The binder covers a patch of strands and flanking loops on a DUF6916 family protein from Nocardioides aromaticivorans. The strands present mostly nonpolar side chains, while the nearby loops include the N-terminus and a stretch rich in glycine and proline. The binder is a nanobody, with three variable loops (CDR1 to CDR3) on a conserved framework.

Target sequence: MQWLTHDDFAGRIGETFTVATADGGRVALVLVEATLGPDLGGPGPDGATRHQFALVLDGPDGLGQAVRRVEHGDLGTIDLFLVPIGHGRYEAAFG

Starting nanobody: DVQLVESGGGLVQPGGSLRLSCAASESFFRNFNMAWYRQGPGEQRELVAVIPVNGIGDYADSVKGRFTISRDNAKNMVYLLMSNLRPEDTAVYYCNRLYEEPWGQGTQVTVSS

Structure prediction before any mutation:
């Protein structure tokens, strides 16, 4: 698992993250926001810190809140806790 | 410094149950979403369950309906109740803040007939 920061996502607005669904299908989620928070989160590797940040992903409505394994061409496999915020939008909050 | 300790793992038969515990310092635990991860032999570490500060736990599809995550904020404890265990659940289980490092030593769960 990779320790990720806001910078890993800030240049990737519009890129697709693919989720496998339980029925064997695949769903595309598009990164539409990566927002830097005001505070530092907890410590990371080698004593590094990162600001809190949040991602908003856009996709089909009705996926529900879940822990989802997503795939991205450059970032690889990431497990995200995705919370629906309405209208096909999903938030992952880091920090 | 290590600020959390996982425990409760062991050898169990398929269909069995185990309860894992995670003891953390208050500063490590307070106001953070907590999670259990697992890593099986030769596998990538998997996020298994999340327990928000003030919310209901949620789970990866592979364990939903069989595992229950909970937290005791007064004692700075996180628990993972594992039921109906399968050989595929064999892994080292780790407790941590959601999306954070460093990792503790973990606790080994082995499901074998």
């Amino acid at each position: 698992m990779q320790w990720l920061t806001h910078d890993d996502f800030a240049g990737r607005i519009g890129e697709t993250f693919t989720v496998a669904t339980a029925d064997g299908g695949r769903v595309a989620l598009v990164l539409v926001e990566a927002t830097l928070g005001p505070d530092l989160g907890g410590p990371g590797p080698d004593g590094a810190t990162r600001h809190q940040f949040a991602l908003v992903l856009d996709g089909p409505d009705g996926l529900g809140q879940a822990v989802r394994r997503v795939e991205h061409g450059d970032l690889g496999t990431i497990d995200l806790f995705l919370v629906p915020i309405g209208h096909g939008r999903y938030e992952a909050a880091f920090g | 410094d290590v600020q959390l300790v996982e425990s409760g793992g062991g050898l169990v038969q398929p269909g069995g149950s185990l309860r894992l515990s995670c003891a953390a310092s208050e500063s490590f635990f307070r106001n953070f979403n907590m999670a259990w991860y697992r890593q099986g032999p030769g596998e990538q570490r998997e996020l298994v369950a999340v327990i928000p500060v003030n919310g209901i736990g949620d789970y990866a599809d592979s364990v939903k309906g069989r595992f229950t995550i909970s937290r005791d904020n007064a004692k700075n404890m996180v628990y993972l109740l594992m039921s109906n265990l399968r050989p595929e659940d064999t892994a080292v289980y780790y407790c941590n803040r959601l999306y954070e490092e460093p990792w503790g030593q973990g606790t080994q769960v082995t499901v074998s007939s």

Residues are numbered sequentially along each chain, not by an antibody scheme. Every structure and effect described here is a computed prediction, not a measurement.

At the start, the nanobody's framework meets target Met1, Val67, Arg69, Thr77 and Asp79. CDR2 lies against target Gln65 to Val67 and Phe81. CDR3 reaches target Leu80, Phe81 and Phe94, along with Gly42, Pro45 and Arg50 in the loops. Each candidate is made from the best design so far and compared with it, and all substitutions are in the nanobody.

The first candidate carries Tyr99Phe and Pro102His in CDR3. Tyr99 packs against target Leu80 and Phe94, hydrogen-bonds through its backbone to target Arg50, and uses its hydroxyl to bond to the backbone of target Phe81. Pro102 has no steady contact. Predicted binding is much weaker, and the nanobody cannot be placed with confidence. Losing the hydroxyl is a plausible cause, but so is removing a proline that may shape the loop.

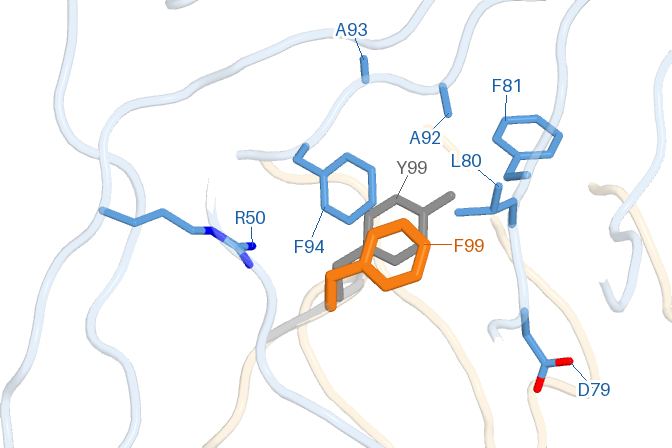
Tyr99Phe overlaid on the earlier pose near target Arg50, Leu80, Phe81 and Phe94, with the old side chain gray, the new one orange and target residues blue. These views use one predicted model apiece and draw its polar contacts as dashes; the text goes by what most predictions agree on, which may be fewer bonds.

Next, Gly57Ile replaces a CDR2 glycine that has no consistent contact with the target. The substitution is predicted to be strongly deleterious, and no reliable complex emerges. Contacts do not explain this. Glycine allows backbone angles that a branched residue resists, so isoleucine may strain the loop in this sequence context.

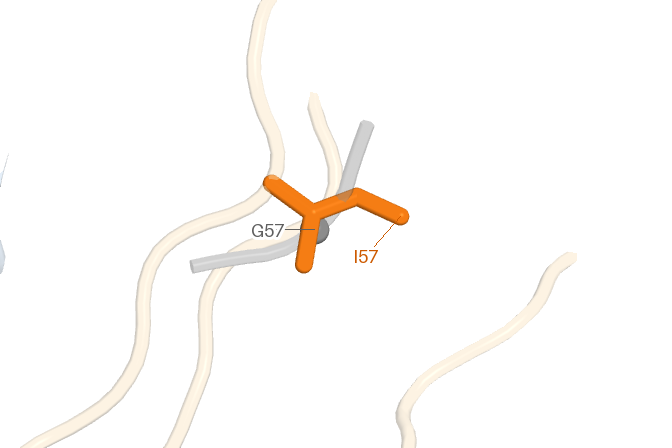
Gly57Ile overlaid on the earlier pose, with no target residue close enough to draw.

Pro52Thr alters a CDR2 residue that rests against target Phe81. This candidate ranks better and becomes the best design so far. Thr52 keeps the contact, and framework Ala60 now packs against target Val67. Threonine still offers a small surface to the aromatic ring, and releasing proline's backbone constraint may let the surrounding segment settle more closely.

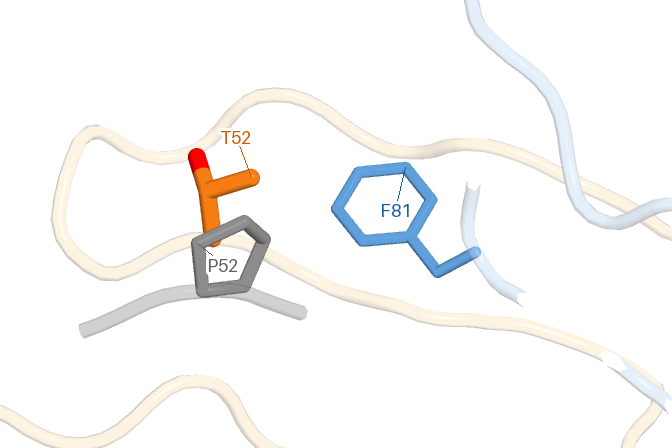
Pro52Thr beside target Phe81.

Val50Ile and Tyr59Ser come together in CDR2. Val50 packs against target Val67 and Phe81, while Tyr59 only grazes target Ala66 and Val67. Predicted binding is weaker. Ile50 keeps valine's partners, Ser59 just brushes target Val67, and framework Tyr37 gains contact with target Met1. However, Thr52 leaves target Phe81 and Asp58 loses its hydrogen bond and packing with target Gln65. Either substitution might have shifted CDR2.

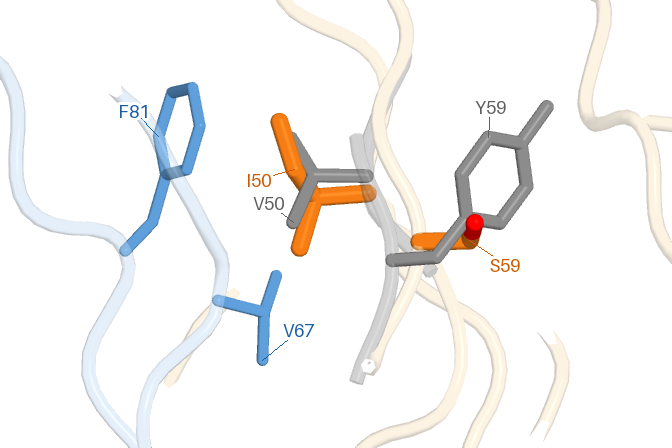
Val50Ile and Tyr59Ser with target Val67 and Phe81.

Gly57Ile is now tried with Thr52 present, the glycine still lacking a steady partner. The candidate ranks far worse, with no dependable binding position. Whatever hinders isoleucine here, the change at position 52 does not relieve it.

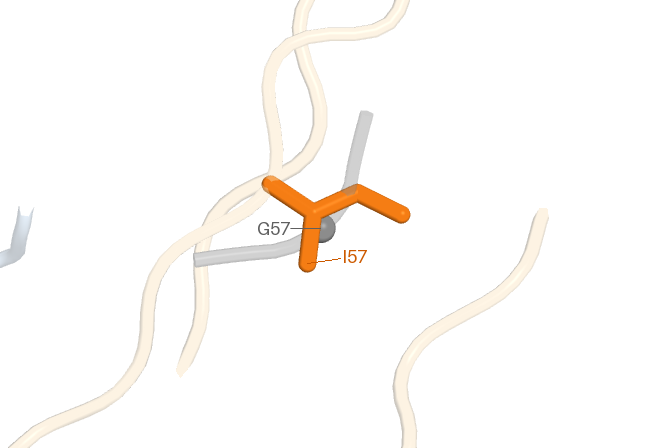
Gly57Ile overlaid on the pose of the Thr52 design, with no target residue in drawing range.

The following candidate pairs Ile56Glu in CDR2 with Glu101Gly in CDR3. Ile56 makes only slight contact with target Gln65. Glu101 hydrogen-bonds to the backbone of target Trp3 and packs against that residue and target Pro45. Predicted binding is much stronger, and both substitutions are carried forward. Glu56 hydrogen-bonds to target Gln65, and Gly101 forms a backbone-to-backbone hydrogen bond with target Pro43. A carboxylate suits the glutamine's amide, and dropping a side chain may let CDR3 approach the target loop, though the two contributions cannot be separated.

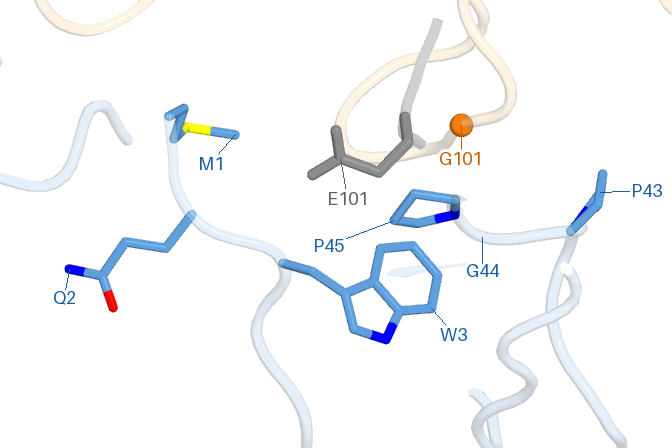
Glu101Gly near target Trp3, Pro43, Gly44 and Pro45.

Thr52Ser, Leu98Pro and Pro102Arg are introduced at once. Thr52 and Leu98 both lie against target Phe81, and Pro102 now touches target Pro43. The combination is predicted to be highly deleterious and leaves the binding position uncertain. Serine offers the phenylalanine less nonpolar surface, while adding one proline and removing another could reshape CDR3.

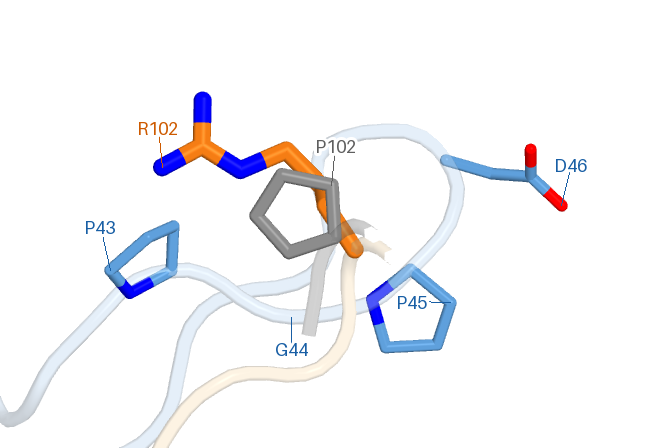
Pro102Arg overlaid on the earlier pose beside target Pro43 to Asp46.

Another candidate combines Thr52Tyr, Arg97Asn and Gly101Tyr. Thr52 contacts target Phe81, Arg97 lightly touches target Gly42 and Pro43, and Gly101 has its backbone bond to target Pro43. It ranks far worse, without a trustworthy complex. Large rings in place of two small residues may crowd the interface, although the loss of the arginine could also matter.

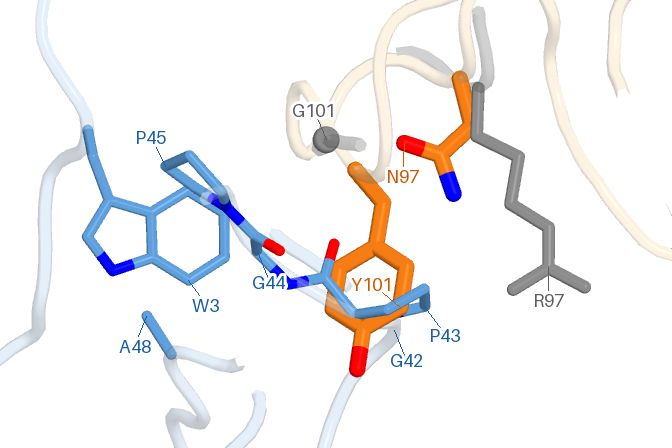
Gly101Tyr and Arg97Asn overlaid on the earlier pose near target Trp3 and Gly42 to Pro45.

Asp58Gly, Tyr99Phe and Glu100Gly each remove a polar group. Asp58 hydrogen-bonds to target Gln65 and packs against it and target Phe81. Tyr99 keeps its hydrogen bonds and sits against target Met1, Leu80, Ala93 and Phe94, while Glu100 rests on target Gly42. Predicted binding becomes much weaker, and the nanobody has no well-defined placement. This again fits a role for the tyrosine hydroxyl, but does not isolate it.

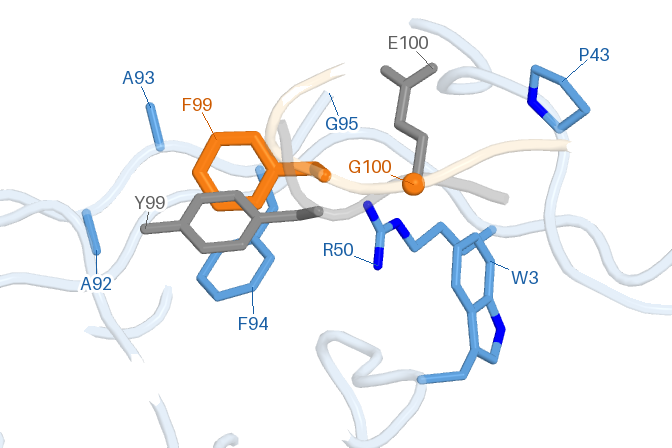
Tyr99Phe and Glu100Gly overlaid on the earlier pose near target Trp3, Pro43, Arg50 and Phe94.

Tyr99Trp changes only the tyrosine, with its nonpolar packing and its bonds to target Arg50 and Phe81. The substitution is predicted to be severely deleterious, and no credible complex forms. Being aromatic is apparently not enough. Tryptophan is broader and places its hydrogen-bond donor differently, so it probably cannot both fit the site and reach the backbone of target Phe81.

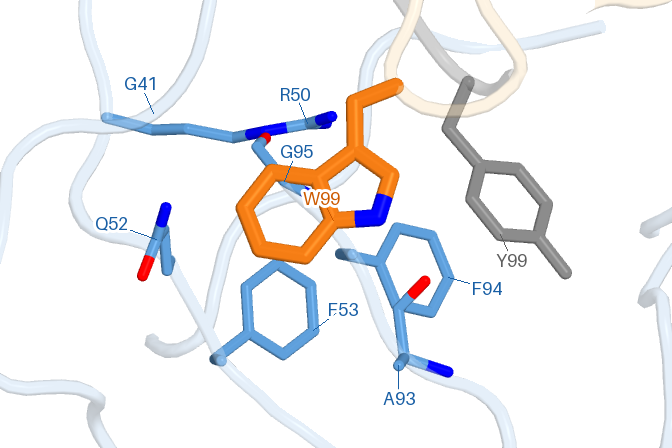
Tyr99Trp overlaid on the earlier pose near target Arg50, Phe53, Ala93 and Phe94.

Val53Ser and Glu100Ser put serines into CDR2 and CDR3. Val53 has no stable target contact, and Glu100 lies against target Gly42. The pair ranks much worse, and the nanobody's placement is unreliable. So little direct contact is at stake that an effect on the shape of either loop seems possible.

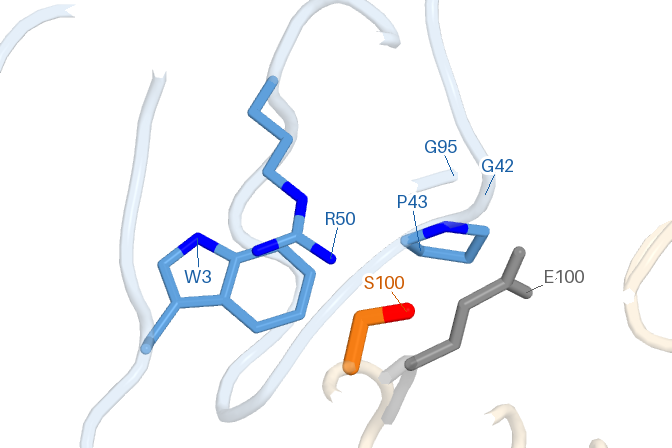
Glu100Ser near target Trp3, Gly42, Pro43 and Arg50.

Phe28Leu in CDR1 is combined with Leu98Ile and Tyr99Ile in CDR3. Phe28 skims target Pro43, Leu98 packs against target Phe81, and Tyr99 occupies its site by target Leu80 and Phe94. Predicted binding is far weaker, with no convincing arrangement of the two chains. Isoleucine at 99 has neither ring nor hydroxyl, which makes it a likely contributor, though the other substitutions may share the cost.

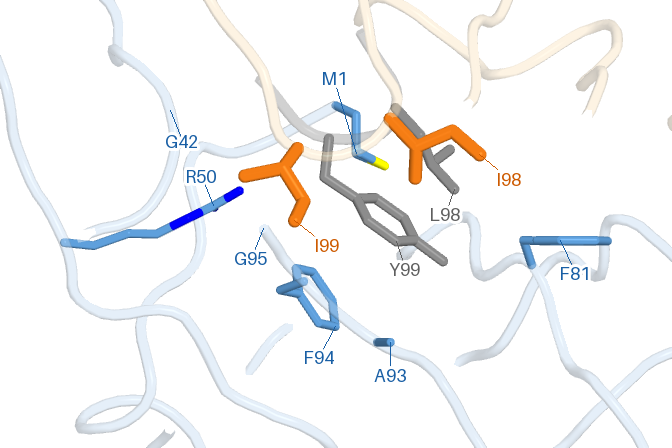
Tyr99Ile and Leu98Ile overlaid on the earlier pose near target Met1, Arg50, Phe81 and Phe94.

Glu100Gly is then tested alone, removing the side chain that rests on target Gly42. It is predicted to be strongly deleterious, and the complex is no longer confidently modelled. That modest contact hardly accounts for the effect. With glycine already at 101, a second one may make CDR3 too flexible to hold Tyr99 in place. The result also shows that the earlier candidate containing Glu100Gly says little about Tyr99Phe.

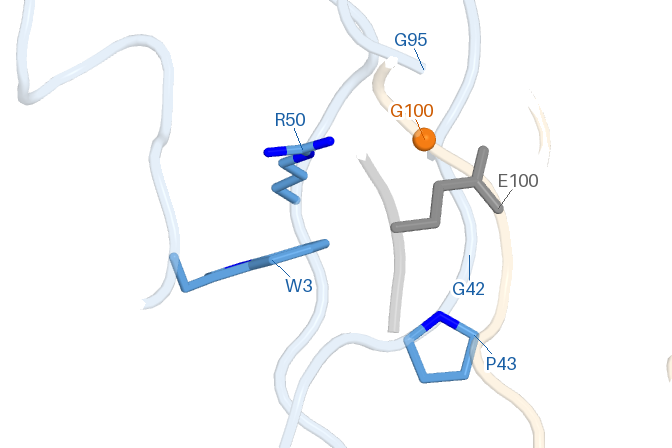
Glu100Gly with target Trp3, Gly42, Pro43 and Arg50.

Asp58Asn and Tyr59Ala alter neighbors in CDR2. Asp58 engages target Gln65 and Phe81, and Tyr59 now has a backbone-to-backbone hydrogen bond with target Val67. This candidate ranks far worse. Asn58 preserves the aspartate's contacts, but Ala59 lacks the backbone bond and only grazes target Val67. Val50 gains packing on that valine, while framework Gln44 loses its bond to the backbone of target Thr77. The tyrosine side chain may help position its own backbone, although the lost charge at 58 cannot be excluded.

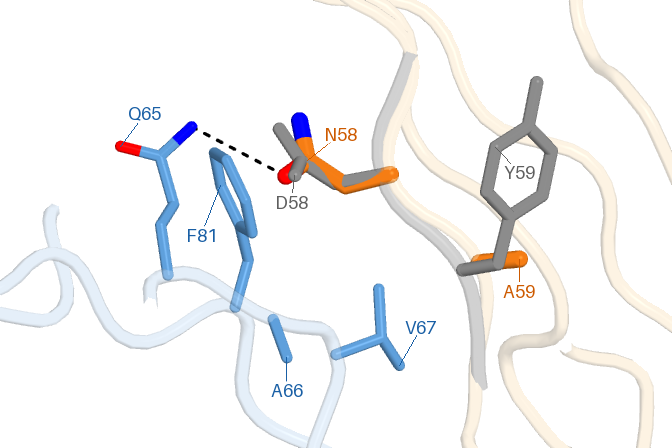
Asp58Asn and Tyr59Ala with target Gln65, Ala66, Val67 and Phe81.

Gly57Ile, Asp58Gly and Glu100Ser now appear together. Gly57 has no steady contact, Asp58 bonds to target Gln65 and packs against it and target Phe81, and Glu100 touches target Gly42. Predicted binding is stronger, and this becomes the best design so far. The backbone of Ile57 now hydrogen-bonds to target Gln65. Gly58 lightly touches target Ala66, Val67 and Phe81, and Ser100 brushes target Trp3 and Pro43.

The wider interface also shifts. Phe32 gains contact with target Gly42, Glu56 packs against target Phe81, and Arg97 bonds to the backbone of target Pro43. In the framework, Gln44 and Arg45 lose hydrogen bonds to target Thr77 and Met1 respectively, and Glu46 loses a salt bridge with target Arg69. All three substitutions have appeared in candidates that rank far worse, so context matters. One interpretation is that glycine at 58 restores the freedom that isoleucine removes at 57, but no substitution can be credited alone.

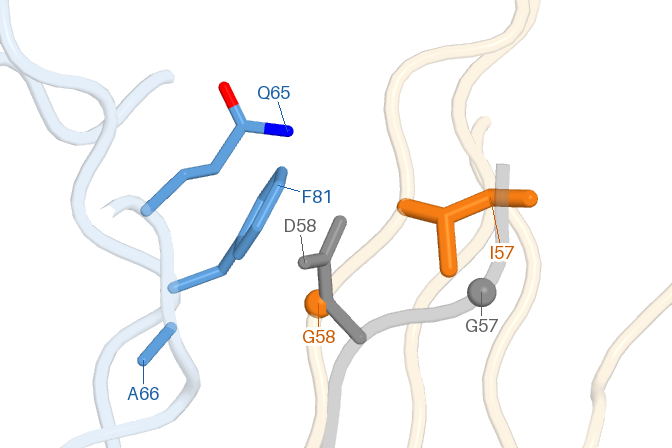
Asp58Gly and Gly57Ile beside target Gln65, Ala66 and Phe81.

Asn54Lys changes a CDR2 residue with no persistent target contact. It is predicted to be about neutral and is not kept. Lys54 also finds no partner, although Tyr99 picks up contact with target Ala93. The position probably faces solvent, where either polar side chain is comfortable.

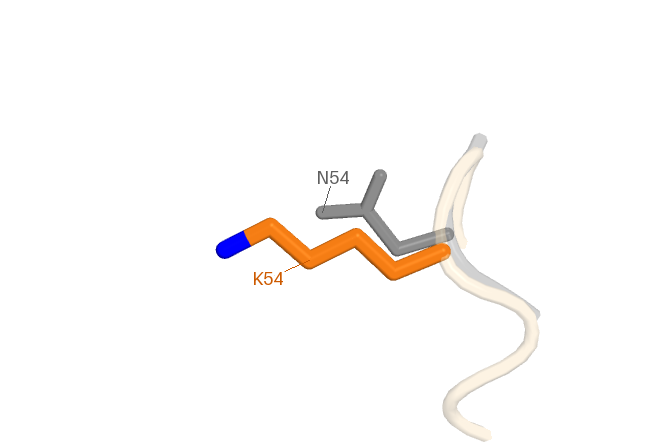
Asn54Lys, with no target residue near enough to be shown.

Val50Gln, Glu56Thr and Tyr59Met all fall in CDR2. Val50 and Glu56 pack against target Phe81, and Tyr59 has its backbone bond with target Val67. Predicted binding is much weaker, and no reliable placement is found. A polar amide at 50 may suit the phenylalanine poorly, threonine may be too short to reach it, and methionine may not support the backbone as tyrosine does.

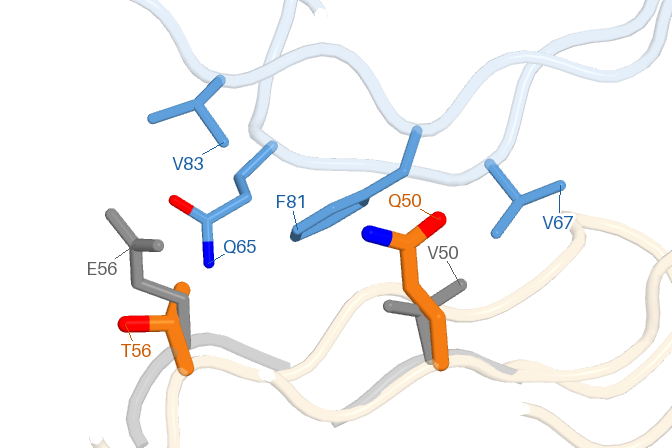
Glu56Thr and Val50Gln overlaid on the earlier pose near target Gln65, Val67, Phe81 and Val83.

Phe32Leu, Val50Asn and Tyr99Val touch all three loops. Phe32 lies on target Gly42 and Val50 on target Phe81, while Tyr99 packs against target Leu80 and Phe94 and bonds to target Arg50 and Phe81. The candidate ranks far worse, with its binding position unresolved. It loses two rings and puts a polar group at a nonpolar contact, any of which could be responsible.

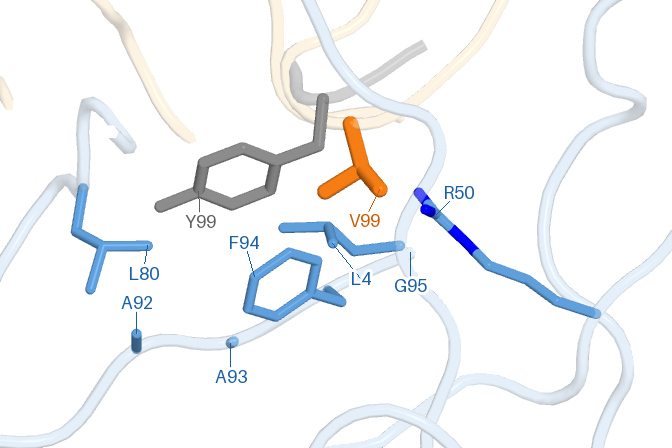
Tyr99Val overlaid on the earlier pose near target Arg50, Leu80, Ala93 and Phe94.

The overall best design carries Pro52Thr, Ile56Glu, Gly57Ile, Asp58Gly, Glu100Ser and Glu101Gly. Its predicted binding is much stronger than that of the starting nanobody, and its interface is modelled with confidence.

Final nanobody: DVQLVESGGGLVQPGGSLRLSCAASESFFRNFNMAWYRQGPGEQRELVAVITVNGEIGYADSVKGRFTISRDNAKNMVYLLMSNLRPEDTAVYYCNRLYSGPWGQGTQVTVSS

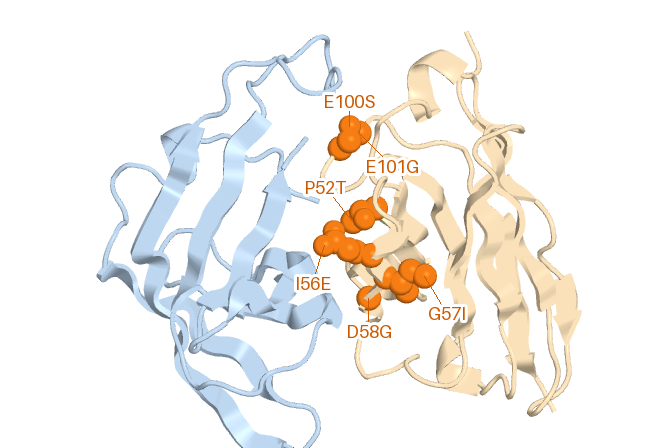
The final complex, with the target pale blue, the nanobody pale orange and side chains that differ from the start as orange spheres.

For this target, the predictions favor a binder that surrounds target Phe81 and hydrogen-bonds to the backbone nearby. Tyrosine is preferred at nanobody position 99, with its ring against target Leu80 and Phe94 and its hydroxyl on the backbone of target Phe81. Every candidate replacing it ranks far worse, though only tryptophan is tested alone. The side chain of target Phe81 is covered by compact Val50 and Thr52 and by Glu56.

Along target Gln65 to Val67, the favored arrangement uses backbone bonds from Ile57 and Tyr59, with glycine between them. At target Gly42 and Pro43, it combines Phe32 packing and an Arg97 hydrogen bond with small residues at 100 and 101. The framework completes the surface: Leu47 meets target Val67 and Asp79, Ala60 meets target Val67, Asp61 meets target Ala22, and Tyr37 and Trp103 meet target Met1. Position 54 appears to tolerate a polar exchange.

The predictions argue against replacing Tyr99, placing glycines at both 100 and 101, or introducing Ile57 without its accompanying substitutions. Less firmly, since these occur only in combinations, they disfavor polar residues at 50, bulky rings at 52 and 101, and replacing Tyr59 or Pro102.